Designing a minibinder against a cyclic nucleotide-binding domain

A phenylalanine sat among the helices of our site, with leucines and methionines nearby and charged residues around the edges. It belonged to our target, a cyclic nucleotide-binding domain-containing protein from Verrucomicrobiae.

Target sequence: MNEAALIEVLRASSDFSSVSERSLGELVRSGTVREPAVGTEIVSQGEPSQQLWILLSGGLDILIGGEPINQVSRPGEVVGQISAVSMTPATATVRIASASTCLCIPHRALHQLFGAYPDLAEALLRSMAKYLGKR

Starting binder, 84 residues: MSKKEKLLDKLIKNLVKILAKNPGKTKSHFKLFKNFYFLMKAEADDDKKKIKKYVKEIKKDVKDLGKGSKETKEKIFKILDELQ

Predicted complex (target, then binder):
């Protein structure tokens, strides 16, 4: 998948829809496309995630306490982002449910971008406020 | 937008200005994001003791980052006080 196609998938994400094309390009270039095996736990509940993951194709299970509570299959869905940017324990486990392709961005790469690409920093702070601000 | 949502919008915009003025301070950026996470969690839980704690921690993080206009820092501190 080329860079332009990856950017368009990220534009579909509710977390990155307001981020400029230039900033999305840098985000894409800082990451790696991976195809983790079915059953792989790419985010583990209770542990800080070392990277965020963006689903490009396939499907993910979301588990709490070992029990599947949700499924994610829409391209552009982001998982592990709050844990990756804040180094806080993940609230759920994310497991590869079917043959999947993901963009994987290390947490250090994210923070190296925030000074030069403040719209990325803003998007991730807003993601935290949105998901945690629900009562 | 609710009053809290307007405060959070302004807080985020001004925190981003401070982050943009302090490129390369990766450890300090992580610390700010971590304290922001805990503030948002404390706000959602309506845990007044933790809100006060993480307001204090974010004020310290902003001071430790160093660069940024006095006006931006004063806006951040005022907004954080209103969230307590």
């Amino acid at each position: 998948m080329n860079e332009a196609a990856l950017i368009e998938v990220l534009r579909a994400s509710s977390d990155f829809s307001s981020v400029s094309e230039r900033s999305l390009g840098e985000l894409v270039r800082s990451g790696t496309v991976r195809e983790p095996a079915v059953g792989t736990e790419i985010v583990s509940q209770g542990e800080p995630s070392q990277q965020l993951w963006i689903l490009l194709s396939g499907g993910l299970d979301i588990l709490i306490g070992g029990e599947p509570i949700n499924q994610v299959s829409r391209p552009g869905e982001v998982v592990g982002q709050i844990s990756a940017v804040s180094m806080t324990p993940a609230t759920a486990t994310v497991r590869i449910a079917s043959a999947s392709t993901c963009l994987c961005i290390p947490h250090r790469a994210l923070h190296q971008l925030f000074g030069a690409y403040p719209d990325l920093a803003e998007a991730l702070l807003r993601s935290m406020a949105k998901y945690l601000g629900k009562r | 937008m609710s009053k809290k949502e307007k405060l959070l919008d302004k807080l985020i915009k001004n925190l981003v200005k401070i982050l943009a003025k302090n490129p390369g301070k990766t450890k300090s950026h992580f610390k700010l994001f971590k304290n922001f996470y805990f503030l948002m969690k404390a706000e959602a839980d309506d845990d007044k003791k933790k809100i006060k704690k993480y307001v204090k921690e974010i004020k310290k993080d902003v001071k430790d980052l160093g660069k940024g206009s006095k006006e931006t820092k004063e806006k951040i501190f005022k907004i954080l006080d209103e969230l307590q």

That phenylalanine, the target's Phe114, met the binder's Phe33. The binder's second helix ran across the site, while its first lay against Pro118, Glu122, Leu125 and Arg126. Of the residues named here, those numbered 82 or higher are the target's, and the rest are the binder's.

All structures and outcomes here were computational predictions of the interface, not laboratory measurements. At each step, a script made substitutions in the parent sequence, the best design up to that point.

Step 1. We began with V16R/Y37Q. Val16 had touched Pro118 and Glu122, and Tyr37 had covered Ile82, Ser86, Thr88 and Leu132. The variant ranked worse. Arg16 formed a salt bridge with Glu122, but Gln37 reached only Ile82 and Met128, so the new charge pair may not have repaid the lost ring.

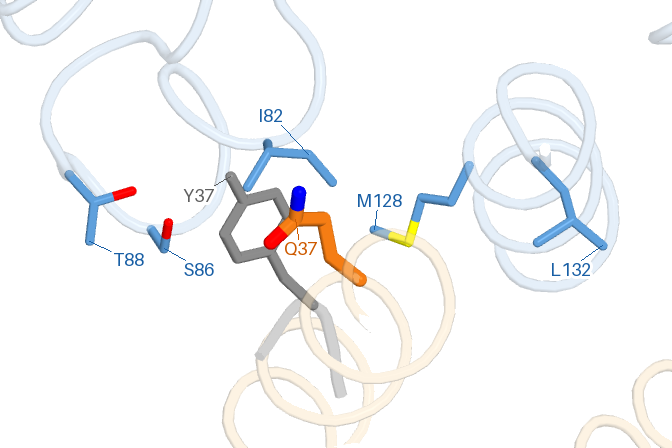
Y37Q near Ile82, Thr88 and Leu132, with the old side chain gray, the new one orange and target residues blue. Here and below, any dashes link polar atoms that lie close in one sampled model; some don't hold up in repeat predictions, and the text doesn't count them.

Step 2. Next came V16I/H29M/F30Q/I58V. Val16 lay on Pro118 and Glu122, His29 grazed Phe114, Phe30 rested on Met87 and His111, and Ile58 had no lasting target contact. This set was predicted to boost binding and became the parent sequence. Met29 settled on Phe114 and Gln30 hydrogen-bonded to His111, although Ile16 let go of Pro118. Giving Phe114 a greasy partner and His111 a polar one plausibly helped.

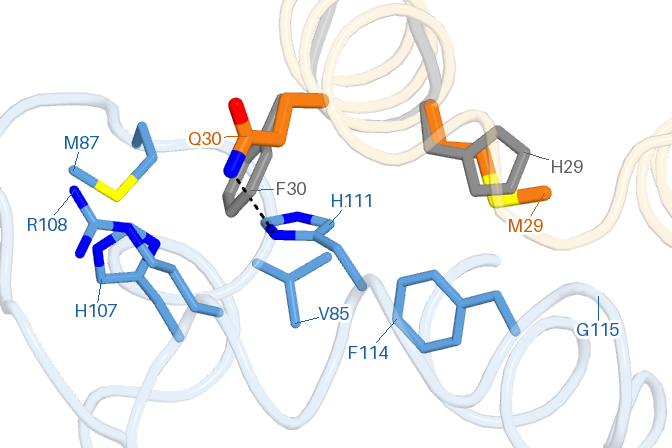
F30Q/H29M beside Met87, His111 and Phe114.

Step 3. In K13W/K34Q/F38V, Lys13 had brushed Arg126, Lys34 had brushed Ser86 and Thr88, and Phe38 had leaned on Thr88. The result was far inferior by the score. Gln34 met Ser86, but Trp13 found no stable partner, Val38 hardly reached Thr88, and Tyr37 slipped off Leu132. Shrinking position 38 may have unsettled this end.

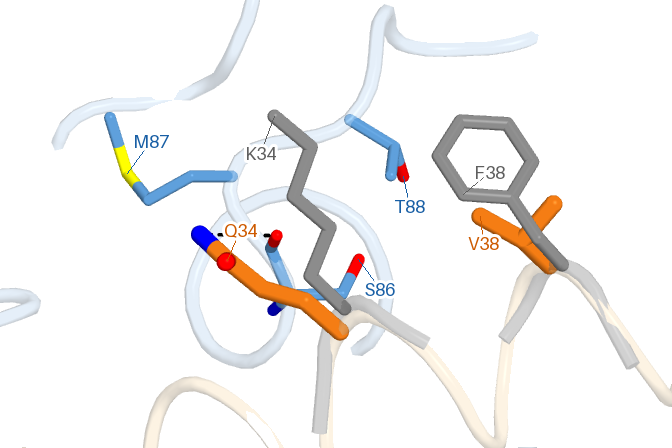
K34Q/F38V next to Ser86, Met87 and Thr88.

Step 4. I12L/A20G/M29I/F33I altered contacts with Glu122, Leu125 and Arg126 (Ile12), Pro118 (Ala20) and Phe114 (Met29), along with Phe33's seat among Val85, Phe114, Ala121, Leu125 and Met128. It underperformed badly in silico. Ile33 missed Ala121 and Met128, Ile29 only skimmed Phe114, Leu12 left Glu122, and Gly20 lost Pro118. The replacements probably lacked the reach or shape to fill the surface.

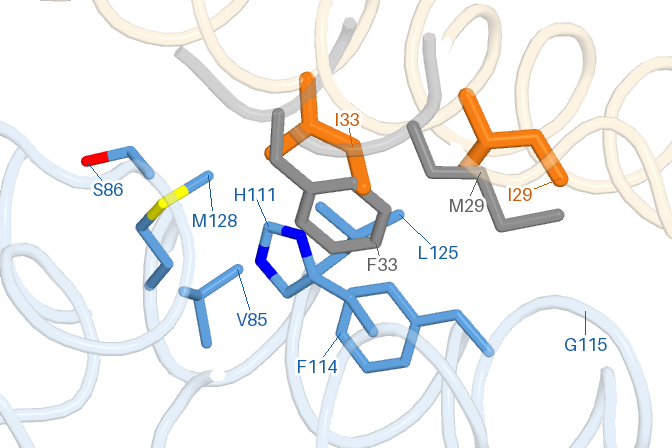
F33I/M29I among Val85, Phe114, Leu125 and Met128.

Step 5. Before E5W/M29H/K34T/Y37R, Glu5 stood clear of the target, Met29 lay on Phe114, Lys34 grazed Ser86, and Tyr37 stretched from Ile82 to Leu132. Predicted binding diminished sharply. Trp5 gained hydrophobic contacts and Thr34 bonded to Ser86's backbone, but His29 loosened from Phe114 and Arg37 missed Leu132. A charge may have suited that largely nonpolar patch poorly.

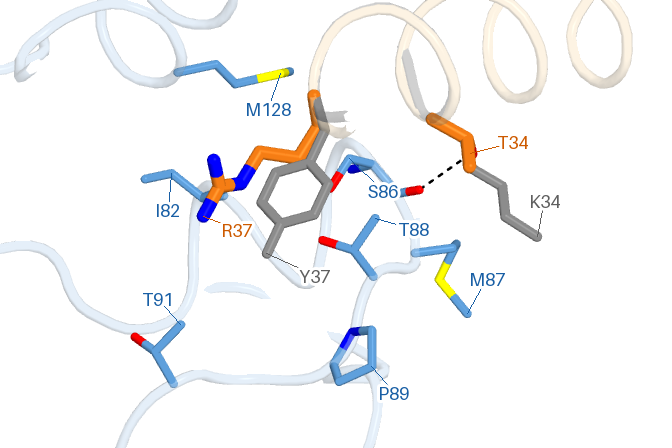
Y37R/K34T near Ile82, Ser86, Thr88 and Met128.

Step 6. F33V/F36I/Y37H changed Phe33 on Phe114, Phe36 on Leu125 and Met128, and Tyr37 on Ile82 and Leu132. It ranked far worse. The model could not place the binder reliably, perhaps because so much of the central hydrophobic face shrank at once.

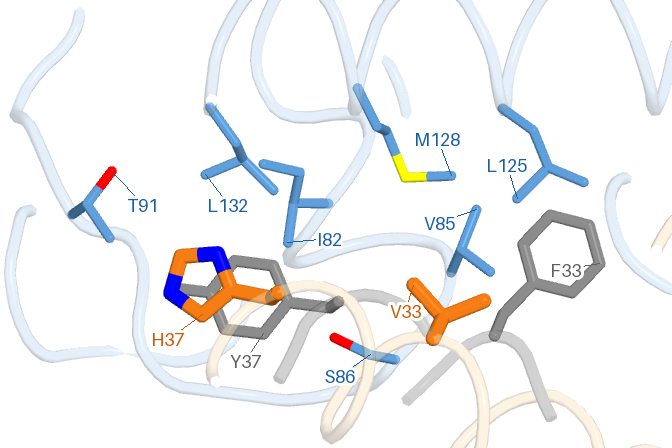
F33V/Y37H with Ile82, Val85, Leu125 and Leu132.

Step 7. For A20Y/Q30D/M40L/K41Y, Ala20 had touched Pro118, Gln30 had bonded to His111, Met40 had covered Ala129 and Leu132, and Lys41 had skimmed Leu132. By the score, this was much inferior. Those contacts survived and Leu40 added Met128, yet Ile12 left Glu122 and Leu125, and Phe33 left Met128. Bulky Tyr20 might have displaced the first helix, though the cause was unclear.

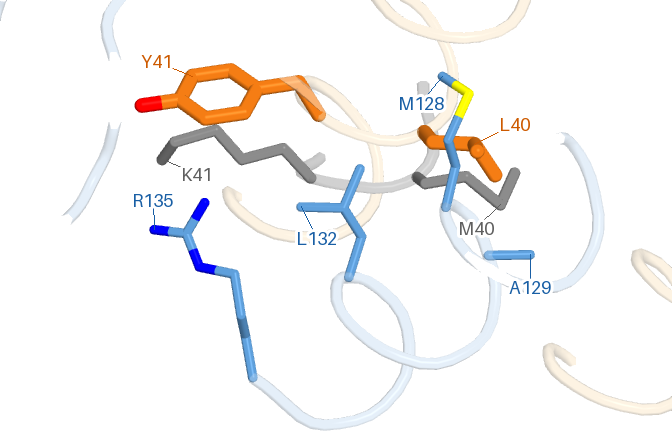
M40L/K41Y beside Met128, Ala129, Leu132 and Arg135.

Step 8. I16V/K34N replaced Ile16, which touched Glu122, and Lys34, which hardly met Ser86 and Thr88. The pair outperformed the parent sequence in silico and took its place. The restored Val16 regained Pro118, and Asn34 hydrogen-bonded to the backbone of Ser86. A short amide seemed well matched to that exposed backbone, but either substitution could have supplied the gain.

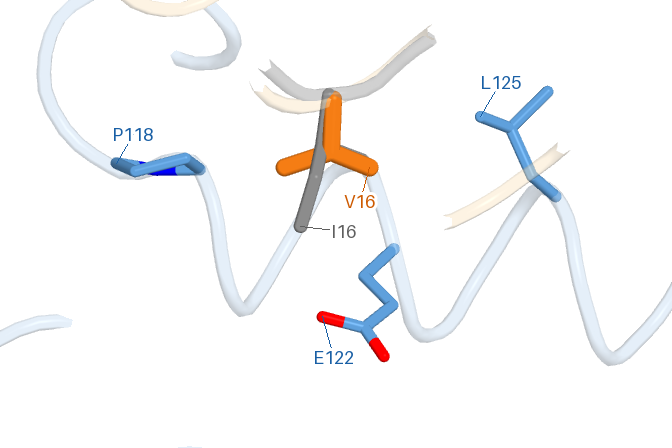
I16V near Pro118, Glu122 and Leu125.

Step 9. With L19Y/F36G/K41I, Leu19 had been just within reach of Gly115, Ala121 and Leu125, Phe36 had pressed on Leu125 and Met128, and Lys41 had grazed Leu132. The ranking fell steeply, and no trustworthy complex emerged. Glycine removed a ring and tends to destabilize helices, while tyrosine may have crowded position 19.

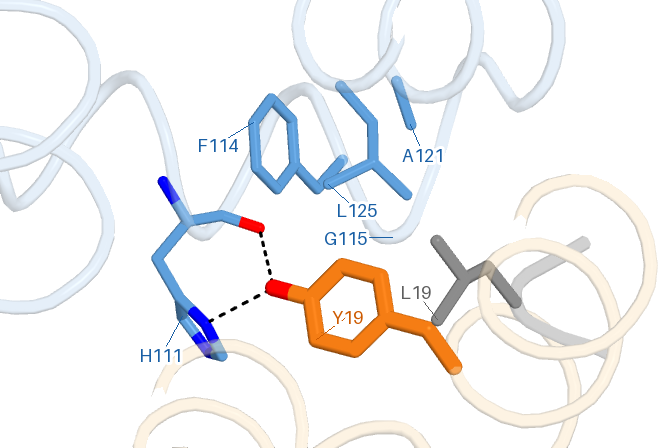
L19Y among Phe114, Gly115, Ala121 and Leu125.

Step 10. L19K/A44Y exchanged two lightly engaged residues, Leu19 near Ala121 and Leu125, and Ala44 near Leu132. This was predicted to diminish binding greatly, and the binder's position became uncertain. Lysine may have put a charge into nonpolar surroundings, or tyrosine may have been too bulky.

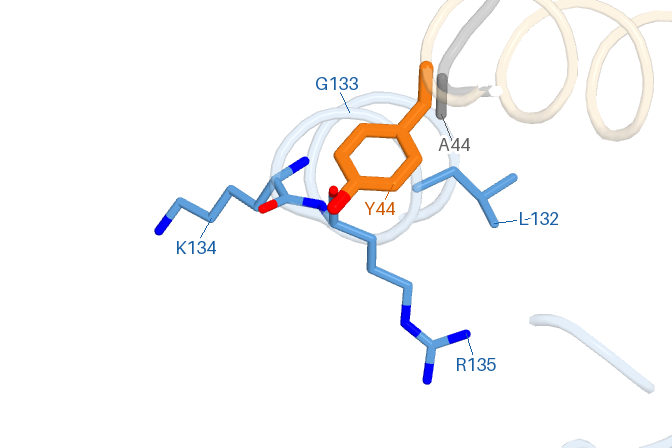
A44Y, laid onto the earlier design's pose, near Leu132, Gly133 and Arg135.

Step 11. P23Q/Q30S/Y37T/A44M involved Pro23 on Gly115, Gln30 on His111, Tyr37 across Ile82 to Leu132, and Ala44 just brushing Leu132. The variant ranked about level, so the parent sequence stayed. Gln23 bonded to Ala116's backbone and Ser30 to His111. Thr37 kept Ile82 and Met128 but lost Leu132, while Met44 reached both Ile82 and Leu132, possibly making up for the missing ring.

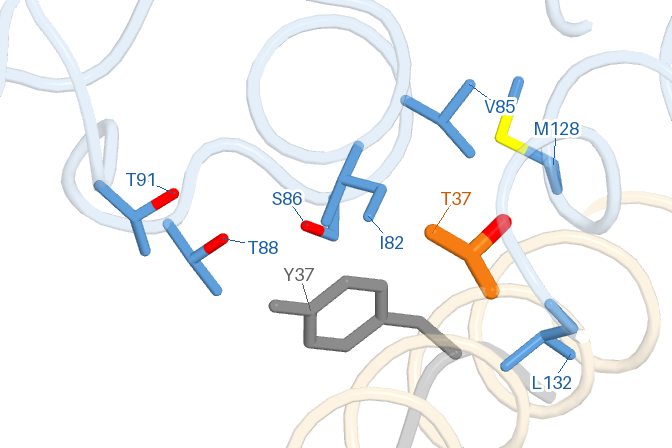
Y37T amid Ile82, Val85, Met128 and Leu132.

Step 12. Ahead of L15I/T26I/M29D, Leu15 grazed Leu125, Thr26 lay against His111 and Gln112, and Met29 against Phe114. The variant underperformed by a wide margin in silico. Ile15 and Ile26 kept the same partners, but Asp29 lost touch with the target, and Phe33 left Ala121 and Met128. A short, charged side chain was probably a poor neighbor for Phe114.

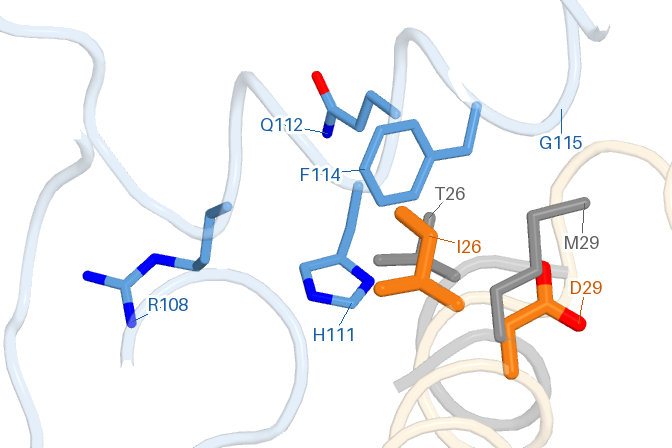
T26I/M29D beside His111, Gln112 and Phe114.

Step 13. K13S/L15F/F36M replaced Lys13, close to the similarly charged Arg126, Leu15, at the fringe of Leu125, and Phe36, on Leu125 and Met128. It proved far inferior by the score. Ser13 hydrogen-bonded to Arg126, but Phe15 made no lasting contact, Met36 scarcely met Leu125, and Phe33 again lost Ala121 and Met128. Relieving the repulsion apparently could not offset the looser center.

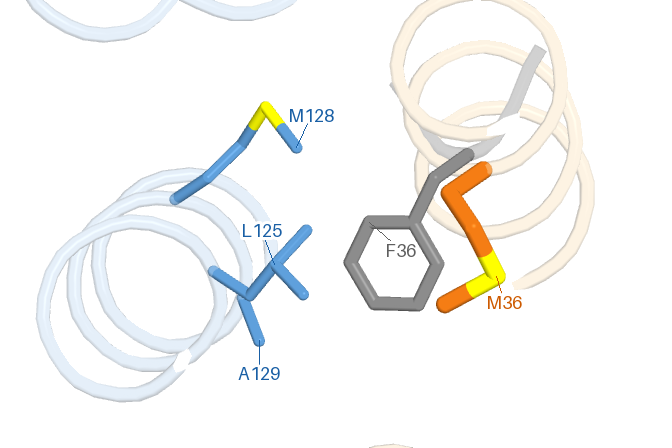
F36M facing Leu125, Met128 and Ala129.

Step 14. Then came L19I/F38Y/K41E, where Leu19 had skimmed Gly115, Ala121 and Leu125, Phe38 had rested on Thr88, and Lys41 had brushed Leu132. The design ranked better and became the parent sequence. Ile19 nestled against Phe114 and Ala121, Tyr38 kept Thr88, and Glu41 formed a salt bridge with Arg135. Closer packing and complementary charge could both have contributed.

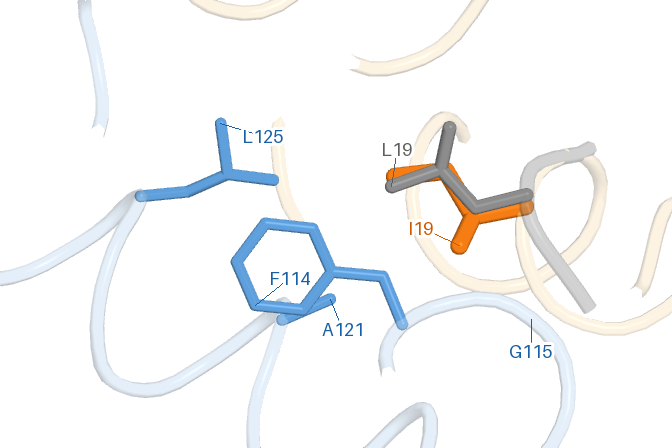
L19I among Phe114, Gly115, Ala121 and Leu125.

Step 15. T26I/M40L changed Thr26, against His111 and Gln112, and Met40, against Ala129 and Leu132. Predicted binding was essentially unchanged, and the parent sequence remained. Both positions kept their partners, and Leu40 gained Met128 as Phe36 lost it. This tolerance suggested that other substitutions had driven the losses in steps 7 and 12.

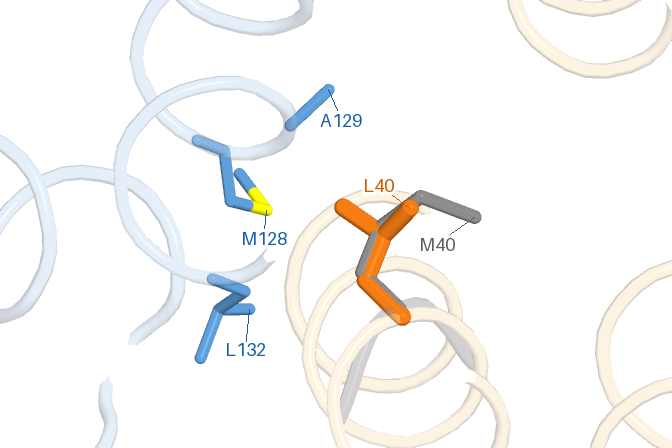
M40L next to Met128, Ala129 and Leu132.

Step 16. In N34Q/M40L, Asn34 had bonded to Ser86's backbone and Met40 had covered Ala129 and Leu132. The score could hardly separate this from the parent sequence, which was kept. Gln34 bonded to Met87's backbone instead, and Leu40 again added Met128. Either amide seemed able to serve this stretch.

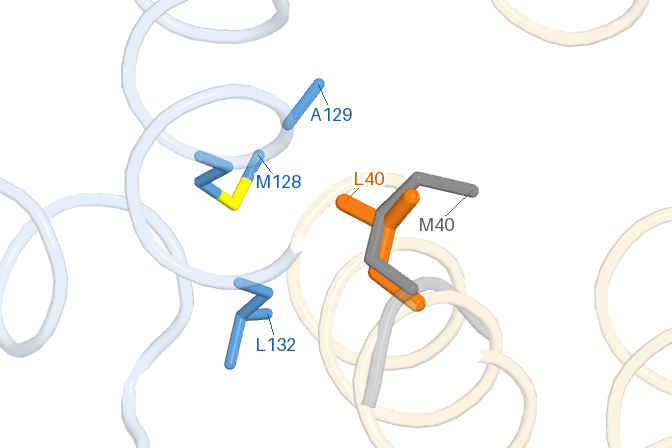
M40L against Met128, Ala129 and Leu132.

Step 17. I12K/A20W/F36V/Y38N altered the partners of Leu125 and Arg126 (Ile12), Pro118 (Ala20), Leu125 and Met128 (Phe36), and Thr88 (Tyr38). It ranked much worse, with no dependable binding arrangement. Lysine near Arg126, bulk near Pro118 and the lost rings were all plausible causes.

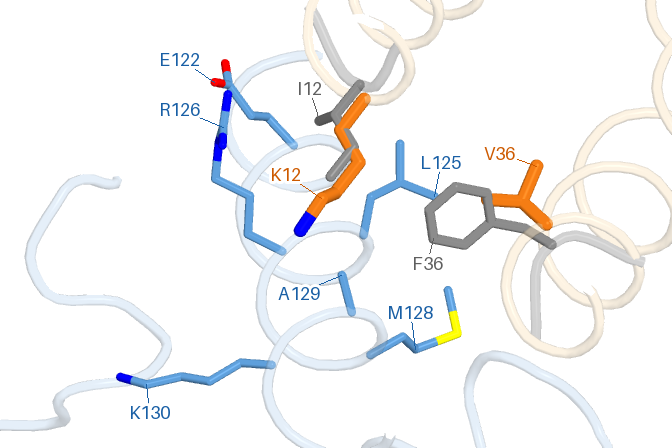
I12K/F36V, laid onto the earlier design's pose, near Leu125, Arg126 and Met128.

Step 18. Before D9G/P23N/M40Y/A44W, Asp9 formed a salt bridge with Arg126, Pro23 touched Gly115, Met40 covered Ala129 and Leu132, and Ala44 grazed Leu132. The variant fell far behind in silico. Gly9 offered Arg126 only a backbone hydrogen bond, and Asn23 stayed on Gly115. Tyr40 bonded to Ala129's backbone and Trp44 met Gly133, but Met29 left Phe114. The lost charge pair or a shift forced by the larger rings may have been responsible.

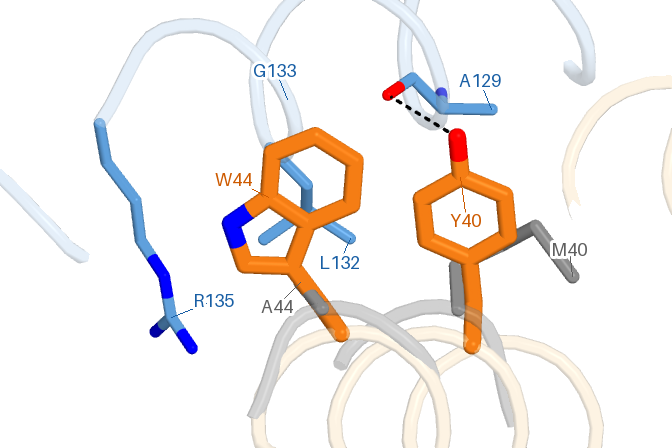
M40Y/A44W beside Ala129, Leu132 and Gly133.

Step 19. I12D/V16N/T26L/F33E replaced Ile12 on Leu125 and Arg126, Val16 on Pro118 and Glu122, Thr26 on His111 and Gln112, and Phe33 in its pocket by Phe114. The set was predicted to diminish binding severely, and the model found no convincing placement. Burying carboxylates against hydrophobic residues was the likeliest problem.

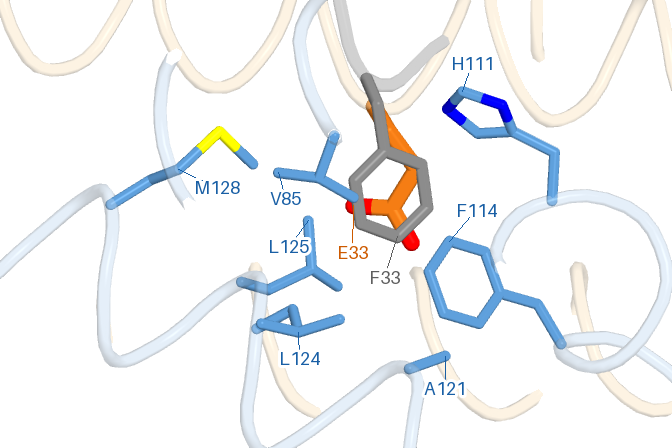
F33E, laid onto the earlier design's pose, among Val85, Phe114, Leu125 and Met128.

The best design was the one from step 14, which ranked far above the start and had a confidently predicted interface. It carried L19I/H29M/F30Q/K34N/F38Y/K41E/I58V.

Final sequence: MSKKEKLLDKLIKNLVKIIAKNPGKTKSMQKLFNNFYYLMEAEADDDKKKIKKYVKEVKKDVKDLGKGSKETKEKIFKILDELQ

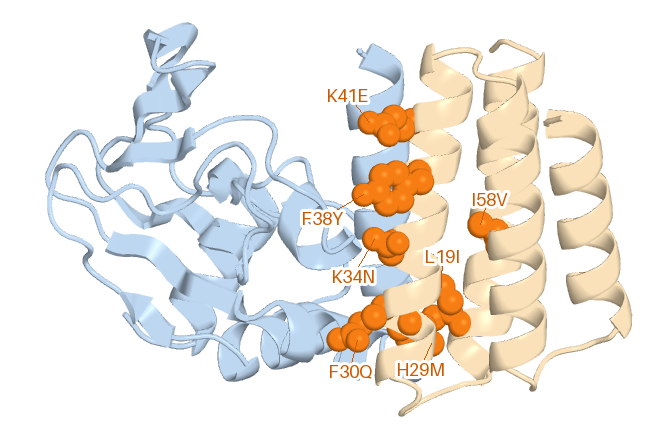
The final complex, with the target pale blue, the binder pale orange and side chains that differ from the start as orange spheres.

What did this target want? The substitutions came in groups, so individual preferences remained inferences. The predictions favored a hydrophobic center, with Phe33 and Phe36 over Leu125 and Met128, and Ile19 and Met29 against Phe114. They favored Tyr37 spanning Ile82 to Leu132, although threonine was tolerated in a variant that also carried Met44. Position 40 accepted methionine or leucine, and position 38 did best with a ring on Thr88. On the first helix, Ile12 suited Leu125, and compact Val16 and Ala20 suited Pro118.

Around the rim, the predictions favored polar partners: glutamine at 30 for His111, an amide at 34 for the backbone of Ser86 or Met87, and acidic residues at 9 and 41 for Arg126 and Arg135. They disfavored sets that shrank Phe33 or Phe36, put charges at 12, 19, 29, 33 or 37, or placed large rings at 19, 20 or 44. New contacts at the edge generally did not make up for a loosened hydrophobic center.